Interviewer: What is the starting design, and how does it sit on its target, a C_GCAxxG_C_C family protein?

The target sequence is: MTLQKEVLATQAVDLFRNGLYCSEAILQVFNKELGLGLNDTAIKMATGFGAGLGASKCCCGSLTGAVMVLSAVKGRTSTEGNVDEVFSLTQELHNEFKKRYKATCCRVLTRSVKWGEPEHHQLCEQYVRGAVEILTDILERESKSAPVKSNG

The starting binder sequence is: GVTLADVSDDEEDLALAYLDEALWLIDQANKPSASQADKERSVRDMVRLFRALRRVDRRAAEALVSMMREIRENYPDDWVVRQTVRGLERAL

The predicted pose of the binder on its target:
Amino acid sequence: MTLQKEVLATQAVDLFRNGLYCSEAILQVFNKELGLGLNDTAIKMATGFGAGLGASKCCCGSLTGAVMVLSAVKGRTSTEGNVDEVFSLTQELHNEFKKRYKATCCRVLTRSVKWGEPEHHQLCEQYVRGAVEILTDILERESKSAPVKSNG
Amino acid sequence: GVTLADVSDDEEDLALAYLDEALWLIDQANKPSASQADKERSVRDMVRLFRALRRVDRRAAEALVSMMREIRENYPDDWVVRQTVRGLERAL
């Protein structure tokens, strides 16, 4: 599977610009791109992560939306499943995001602008794009070393 | 004084960790249910937090004040933000 990082990032940013929260935009782009077949219940789960847990301003929905994608691909459905791989990939995603942006909480990430203004939404586009880029790099690497698994 | 350009990555990371807590306290103080007493307590808590940081790492504390001044520019009418910056400047 070859993923087009710039295309996916642009698609997620477009969905975010048009009204989806960052977590929703990322989940929906990758649901389509990876053919995850998520039902409406699964898609709804991303809404509460918007604006940092329902506008609590932490944790960034771009990061949590990307974690939902990793979980859909690598997660488990019972205690018999192993968490080590998905935890390792999630930690990598988190650490790369933090290395790039120095924080994971919306309130710190958006400190340079006024919350709720157009500049706030425009600033957050970089976090949507960045999370997609990091997630895509991880998924591309994983597809070359192992087949993608669904634990639906 | 120390600017953000003068601090190390570790000093910046420490300042950002304290900023996260300060901004959370500001958000709680600015909820519609918060009383004036709640707002005043929040400012005192942030000054206490700042003094703890200043004892550990003065350069990180100076960076935090700089970050809070920038935040005040975007929230010029926010009483909690204004009083927090004033309190941090006095404690610096």

Designer: It is a 92-residue minibinder. Its structures and binding outcomes are all model predictions, so experiments might show otherwise. Along binder helix 1, Glu12 and Leu16 rest against target Lys102. Binder Asp20 touches target Cys105 and Val108 and forms a salt bridge with Arg107, which also meets binder Leu23 and Trp24. Binder Asp27 pairs with target Lys57.

On helix 3, binder Ile71 touches target Arg111, while binder Asn74 and the following loop residue, Tyr75, meet the target loop from Ser112 to Trp115. Every mutation is in the binder, and each mutant is compared with the baseline, the best design so far.

Interviewer: D20F replaces the aspartate that pairs with target Arg107. Is this a worse binder than the baseline?

Designer: Yes, it is predicted to bind worse, and it has no reliable pose. Phenylalanine cannot form the salt bridge, and its ring may crowd the site.

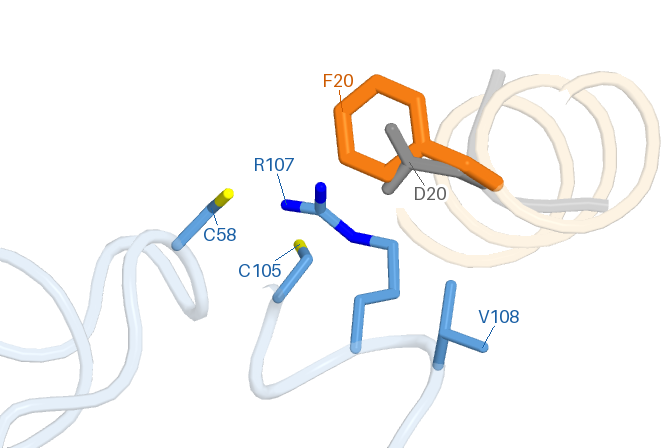
D20F is shown with the old side chain in gray, the new one in orange, and target Cys58, Cys105, Arg107 and Val108 in blue. Throughout, dashed lines are the polar contacts of just the one model drawn; the text counts only contacts that most of the models share.

Interviewer: D20Y puts tyrosine in place of that same aspartate. Does it strengthen, weaken or preserve binding?

Designer: It weakens it, by this prediction, and the placement is again uncertain. A hydroxyl on the ring is probably no substitute for a negative charge.

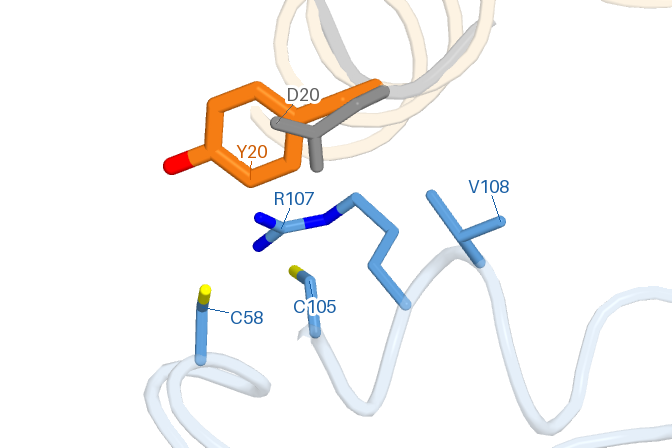
D20Y is shown with target Cys58, Cys105, Arg107 and Val108.

Interviewer: In M67T+N74I, Met67 has no stable target contact, while Asn74 touches target Val113 and hydrogen-bonds to the Ser112 backbone. Is there a gain in affinity?

Designer: Yes, predicted affinity improves greatly, and this becomes the baseline. Ile74 lies against target Ser112, Val113 and Lys114. Thr67 grazes target Arg111, while binder Ile71 loses its close contact there. Nonpolar packing along the loop may be worth more than a hydrogen bond that competes with water, though neither mutation is assessed alone.

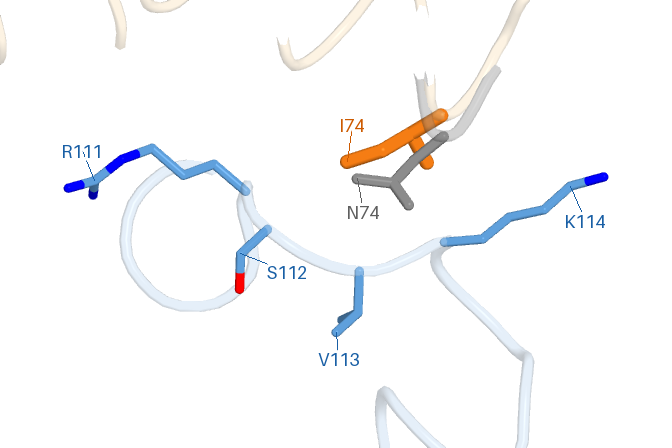
N74I is shown with target Arg111, Ser112, Val113 and Lys114.

Interviewer: L4Q+L23D+Y75W changes Leu4, which brushes target Arg111, Leu23, which rests on target Arg107, and Tyr75, which touches target Lys114 and hydrogen-bonds to the Trp115 backbone. Is that enhancing, neutral or detrimental?

Designer: Strongly detrimental in the prediction, with no dependable pose to inspect. Losing two leucines and enlarging the ring could disturb several contacts, but the blame cannot be divided.

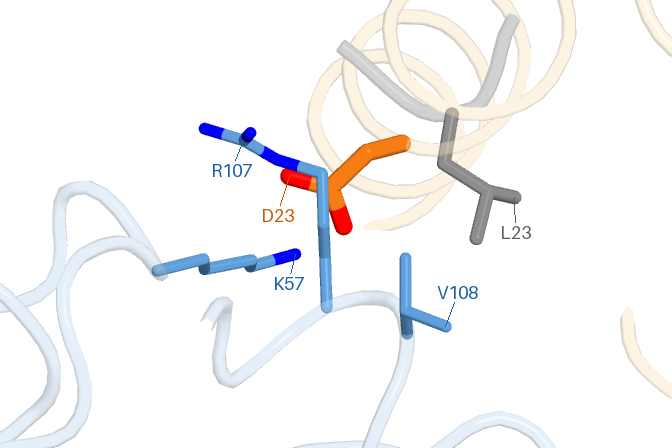
L23D is laid onto the earlier design's pose, with target Lys57, Arg107 and Val108.

Interviewer: D9T+D20Y+L23F changes Asp9, in faint contact with target Lys102, and two partners of target Arg107. How would you characterise the outcome?

Designer: Predicted binding is severely impaired, and the pose is unresolved. Losing the Asp20 salt bridge plausibly contributes, since D20Y is also unfavorable alone.

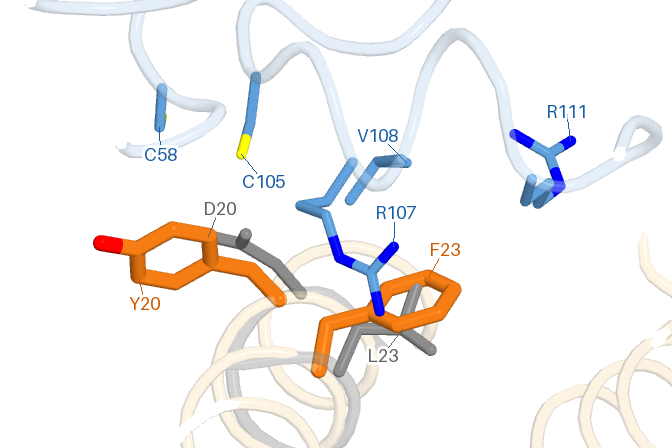
D20Y+L23F is shown with target Cys58, Cys105, Arg107, Val108 and Arg111.

Interviewer: In D10E+Y18F+W24F, only Trp24 has a steady partner, target Arg107. Is this mutant stickier?

Designer: No, it is predicted to be about equally sticky, so the baseline stays. Phe24 still rests on that arginine, and the other two remain off the interface. A smaller aromatic ring seems sufficient.

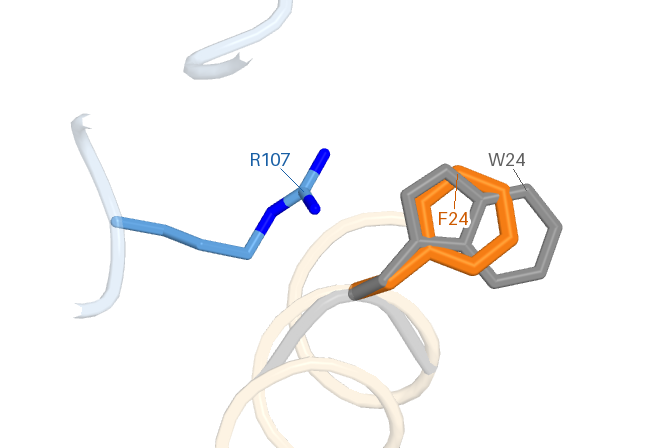
W24F is shown with target Arg107.

Interviewer: M46N changes a helix 2 methionine with no lasting target contact. Does it bind worse than the baseline?

Designer: No, it is predicted to bind better, and M46N is carried forward. Asn46 has no steady partner on the target either, so the contacts do not explain the gain.

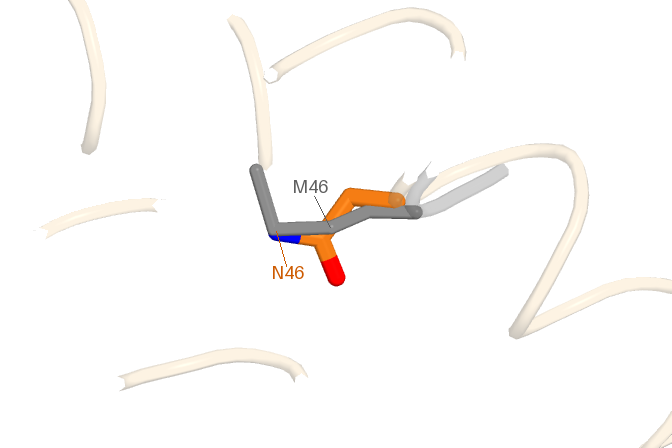
M46N is shown with no target residue close enough to draw.

Interviewer: F50L is also on helix 2 and off the interface. What is your best estimate of its effect?

Designer: Binding is preserved, by this prediction, and the baseline is unchanged. Leu50 stays out of steady contact, and the binder apparently tolerates a smaller hydrophobic residue there.

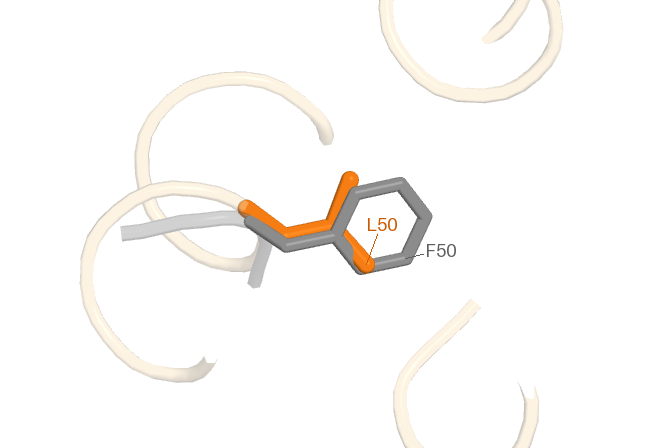
F50L is shown with no target residue near enough to include.

Interviewer: In A15V+I71L+P76R, Ile71 now only grazes target Arg111, and Ala15 and Pro76 make no regular contact. Does affinity rise?

Designer: No, computed affinity falls. Leu71 grazes the same arginine and the other two gain no partner, so the contacts offer no clear cause.

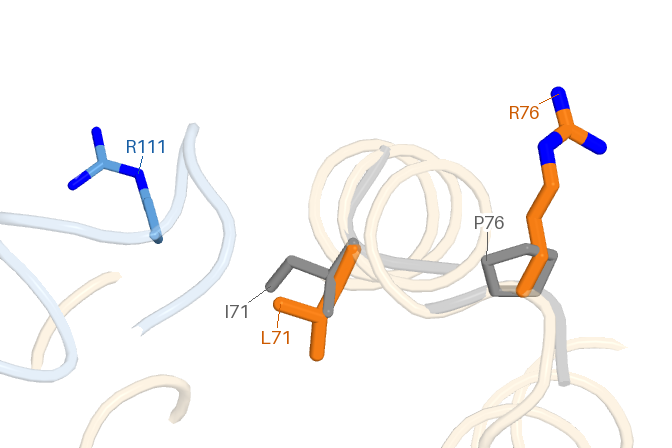
I71L+P76R is shown with target Arg111.

Interviewer: D13E+W24Y+F50L changes the tryptophan against target Arg107 and two residues without stable target contacts. How would you classify it?

Designer: As enhancing, in the prediction, and all three mutations enter the baseline. Glu13 forms a salt bridge with target Lys98, Tyr24 keeps the contact with target Arg107, and Leu50 still has no partner. Glutamate's extra carbon probably provides the reach. F50L is neutral alone, which points toward the other two without separating them.

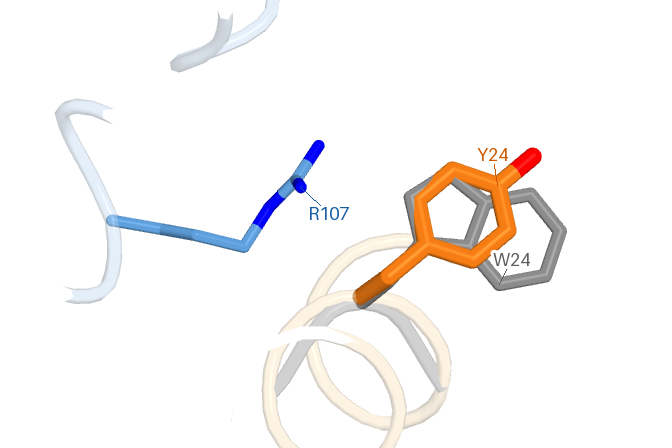
W24Y is shown with target Arg107.

Interviewer: In L4Q+E12H, Leu4 lightly touches target Arg111, and Glu12 by now only brushes target Lys102. Does the pair make the binder stickier?

Designer: No, it is predicted to be far less sticky. Gln4 loses its contact, while His12 brushes target Arg111 and binder Leu16 settles against it. Removing an acid near a positively charged surface may hurt, as may losing a leucine that could support the binder's fold.

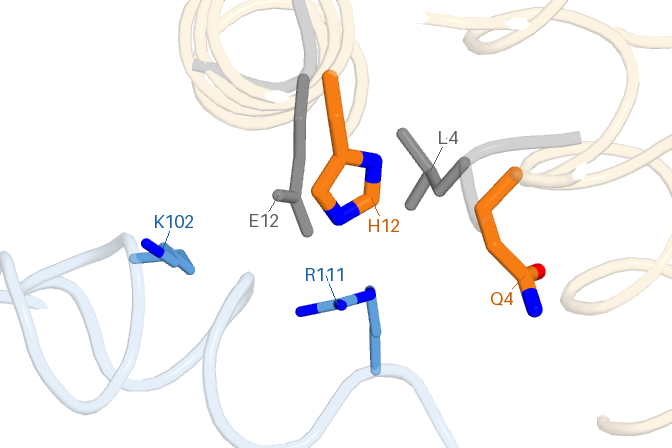
L4Q+E12H is shown with target Lys102 and Arg111.

Interviewer: L4D+L19Y replaces two leucines that skim target Arg111, with Leu19 also skimming target Val108. Is the binder worse for it?

Designer: Yes, much worse, as modelled. Asp4 has no steady contact, although Tyr19 and binder Ile71 both press against target Arg111. A charge at position 4 or extra bulk at 19 may unsettle the binder's own packing.

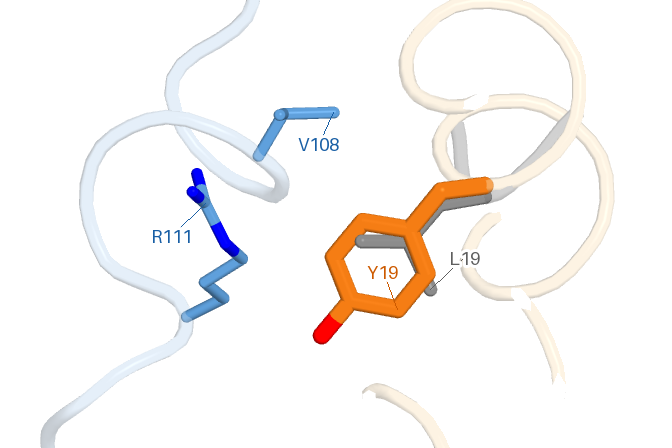
L19Y is shown with target Val108 and Arg111.

Interviewer: Y24D+D27Q changes the ring on target Arg107 and the acid paired with target Lys57. Would you expect stronger, weaker or similar binding?

Designer: Far weaker, by this prediction. Yet Asp24 forms a salt bridge with target Arg107, and Gln27 touches target Lys57 while hydrogen-bonding to Arg107 and the Ser56 backbone. These polar contacts apparently cannot repay the loss of the ring and the original charge pair.

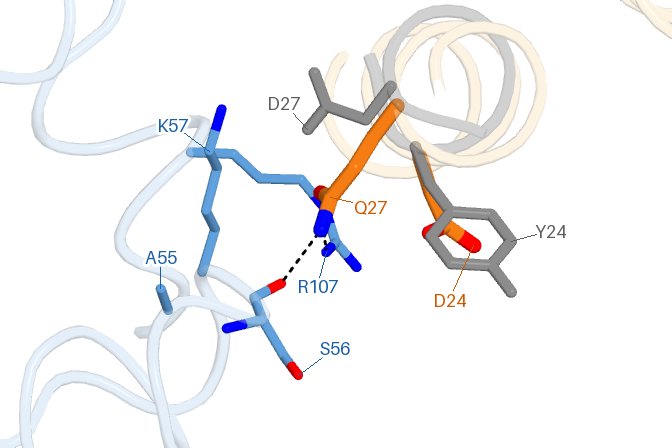
Y24D+D27Q is shown with target Ala55, Ser56, Lys57 and Arg107.

Interviewer: D27E lengthens the acid paired with target Lys57. Is that a gain-of-affinity mutation?

Designer: No, it reduces predicted affinity. Glu27 bridges to both target Lys57 and Arg107, and binder Asp9 gains a bridge to target Lys102, so the contacts alone do not explain it. A longer, more flexible side chain may cost more to hold in place.

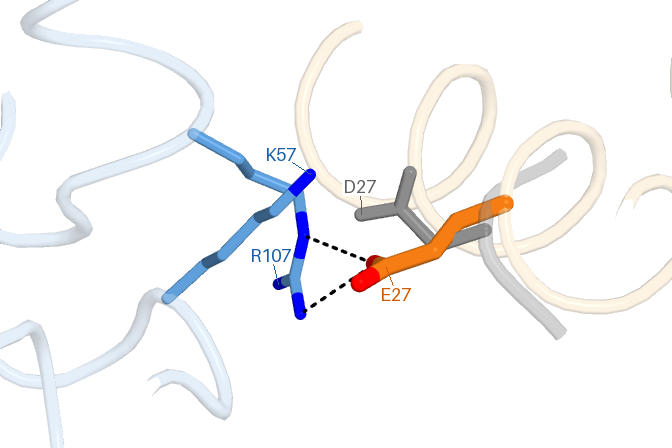
D27E is shown with target Lys57 and Arg107.

Interviewer: In Y24F+S66G+I74T, Tyr24 meets target Arg107, Ser66 has no steady partner, and Ile74 lies along target Ser112 to Lys114. Enhancing, neutral or detrimental?

Designer: Detrimental, as computed. Phe24 keeps its contact, but Thr74 loses target Ser112. Binder Leu16 also loses a contact with target Val108, while binder Ile71 closes on target Arg111. Threonine may cover the loop less well, and glycine may loosen helix 3.

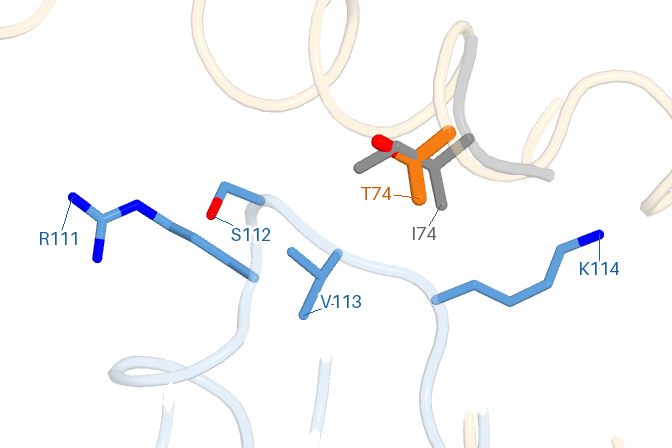
I74T is shown with target Arg111, Ser112, Val113 and Lys114.

Interviewer: D20E+D27E lengthens the acids paired with target Arg107 and Lys57, respectively. What is the binding outcome?

Designer: Impaired binding is predicted. Glu20 still touches target Cys105 and Val108 but loses Arg107. Glu27 again bridges to target Lys57 and Arg107, and binder Asp9 to target Lys102. Aspartate's length seems to suit position 20, although D27E alone could account for a decline.

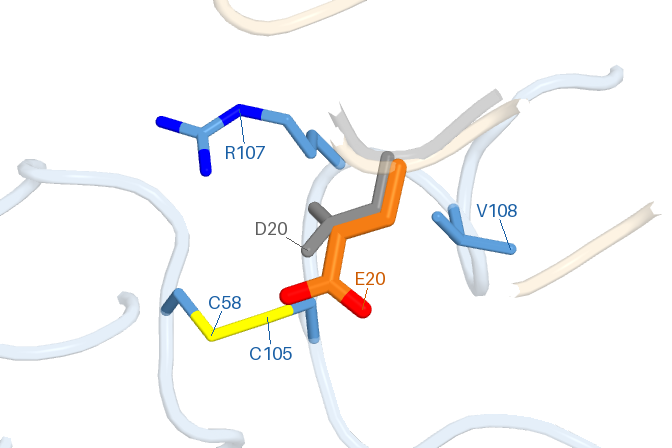
D20E is shown with target Cys58, Cys105, Arg107 and Val108.

Interviewer: L19F+L23V changes the leucine skimming target Val108 and Arg111 and the one resting on target Arg107. Is the result stickier?

Designer: No, much less sticky in the prediction. Phe19 sits more firmly against its two neighbors, and Val23 still reaches target Arg107, so no lost contact explains it. The ring may crowd the interface, and valine is generally less comfortable in a helix than leucine.

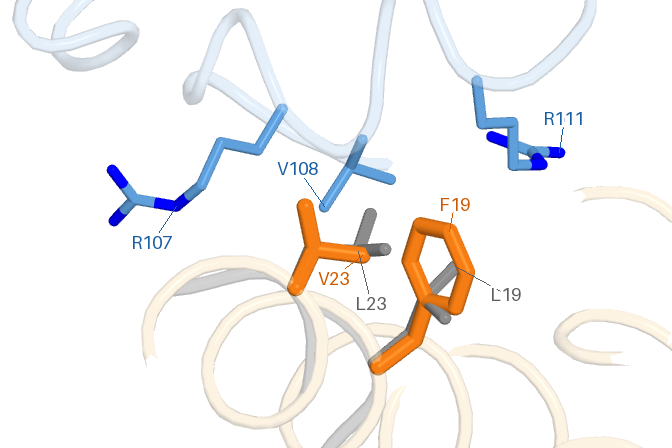
L19F+L23V is shown with target Arg107, Val108 and Arg111.

Interviewer: D27N+I74V alters the partner of target Lys57 and the isoleucine along target Ser112 to Lys114. Does it bind worse than the baseline?

Designer: Yes, it is expected to bind worse. Asn27 touches target Lys57 without a salt bridge, while Val74 keeps the same loop partners. Binder Leu16 loses target Val108, and binder Ile71 settles onto target Arg111. The missing charge is a plausible cause, though the smaller valine may contribute.

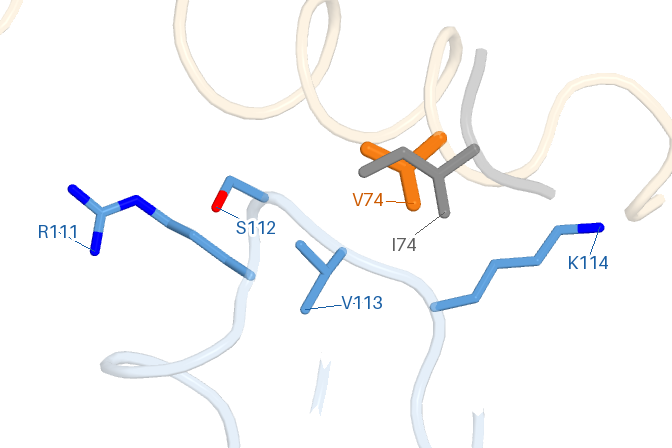
I74V is shown with target Arg111, Ser112, Val113 and Lys114.

Interviewer: Which design comes out best overall?

Designer: The one carrying D13E+W24Y+M46N+F50L+M67T+N74I. It is predicted to bind far better than the start, and its interface is modelled with confidence.

Its sequence is: GVTLADVSDDEEELALAYLDEALYLIDQANKPSASQADKERSVRDNVRLLRALRRVDRRAAEALVSTMREIREIYPDDWVVRQTVRGLERAL

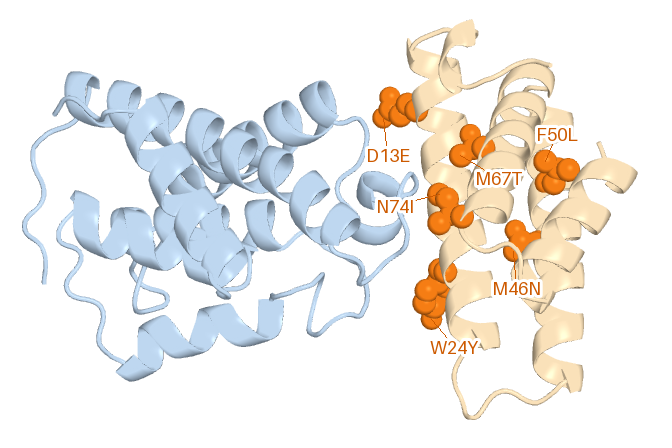
The whole final complex is shown with the target in pale blue, the binder in pale orange, and side chains that differ from the start as orange spheres.

Interviewer: What does this target want from a binder?

Designer: The predictions favor well-placed acids along helix 1, facing a positively charged surface: Glu13 for target Lys98, Asp20 for target Arg107 and Asp27 for target Lys57. Around them, they favor Leu16 against target Lys102 and Val108, and Leu23 plus an aromatic residue at 24 against target Arg107. At the target's Ser112 to Trp115 loop, they favor nonpolar Ile74 beside Tyr75 and its hydrogen bond to the target backbone. Binder Asn46 also helps, for reasons the interface does not reveal.

They disfavor aromatic rings at binder position 20 and a longer acid at 27. Mutants that remove the charge at 27, make Leu4 polar, enlarge Leu19, replace Leu23 or shrink Ile74 also fare worse, though those mutations appear only in combinations. Several mutants add contacts and still lose predicted affinity, so the fit of each side chain seems to matter more than how many partners it reaches.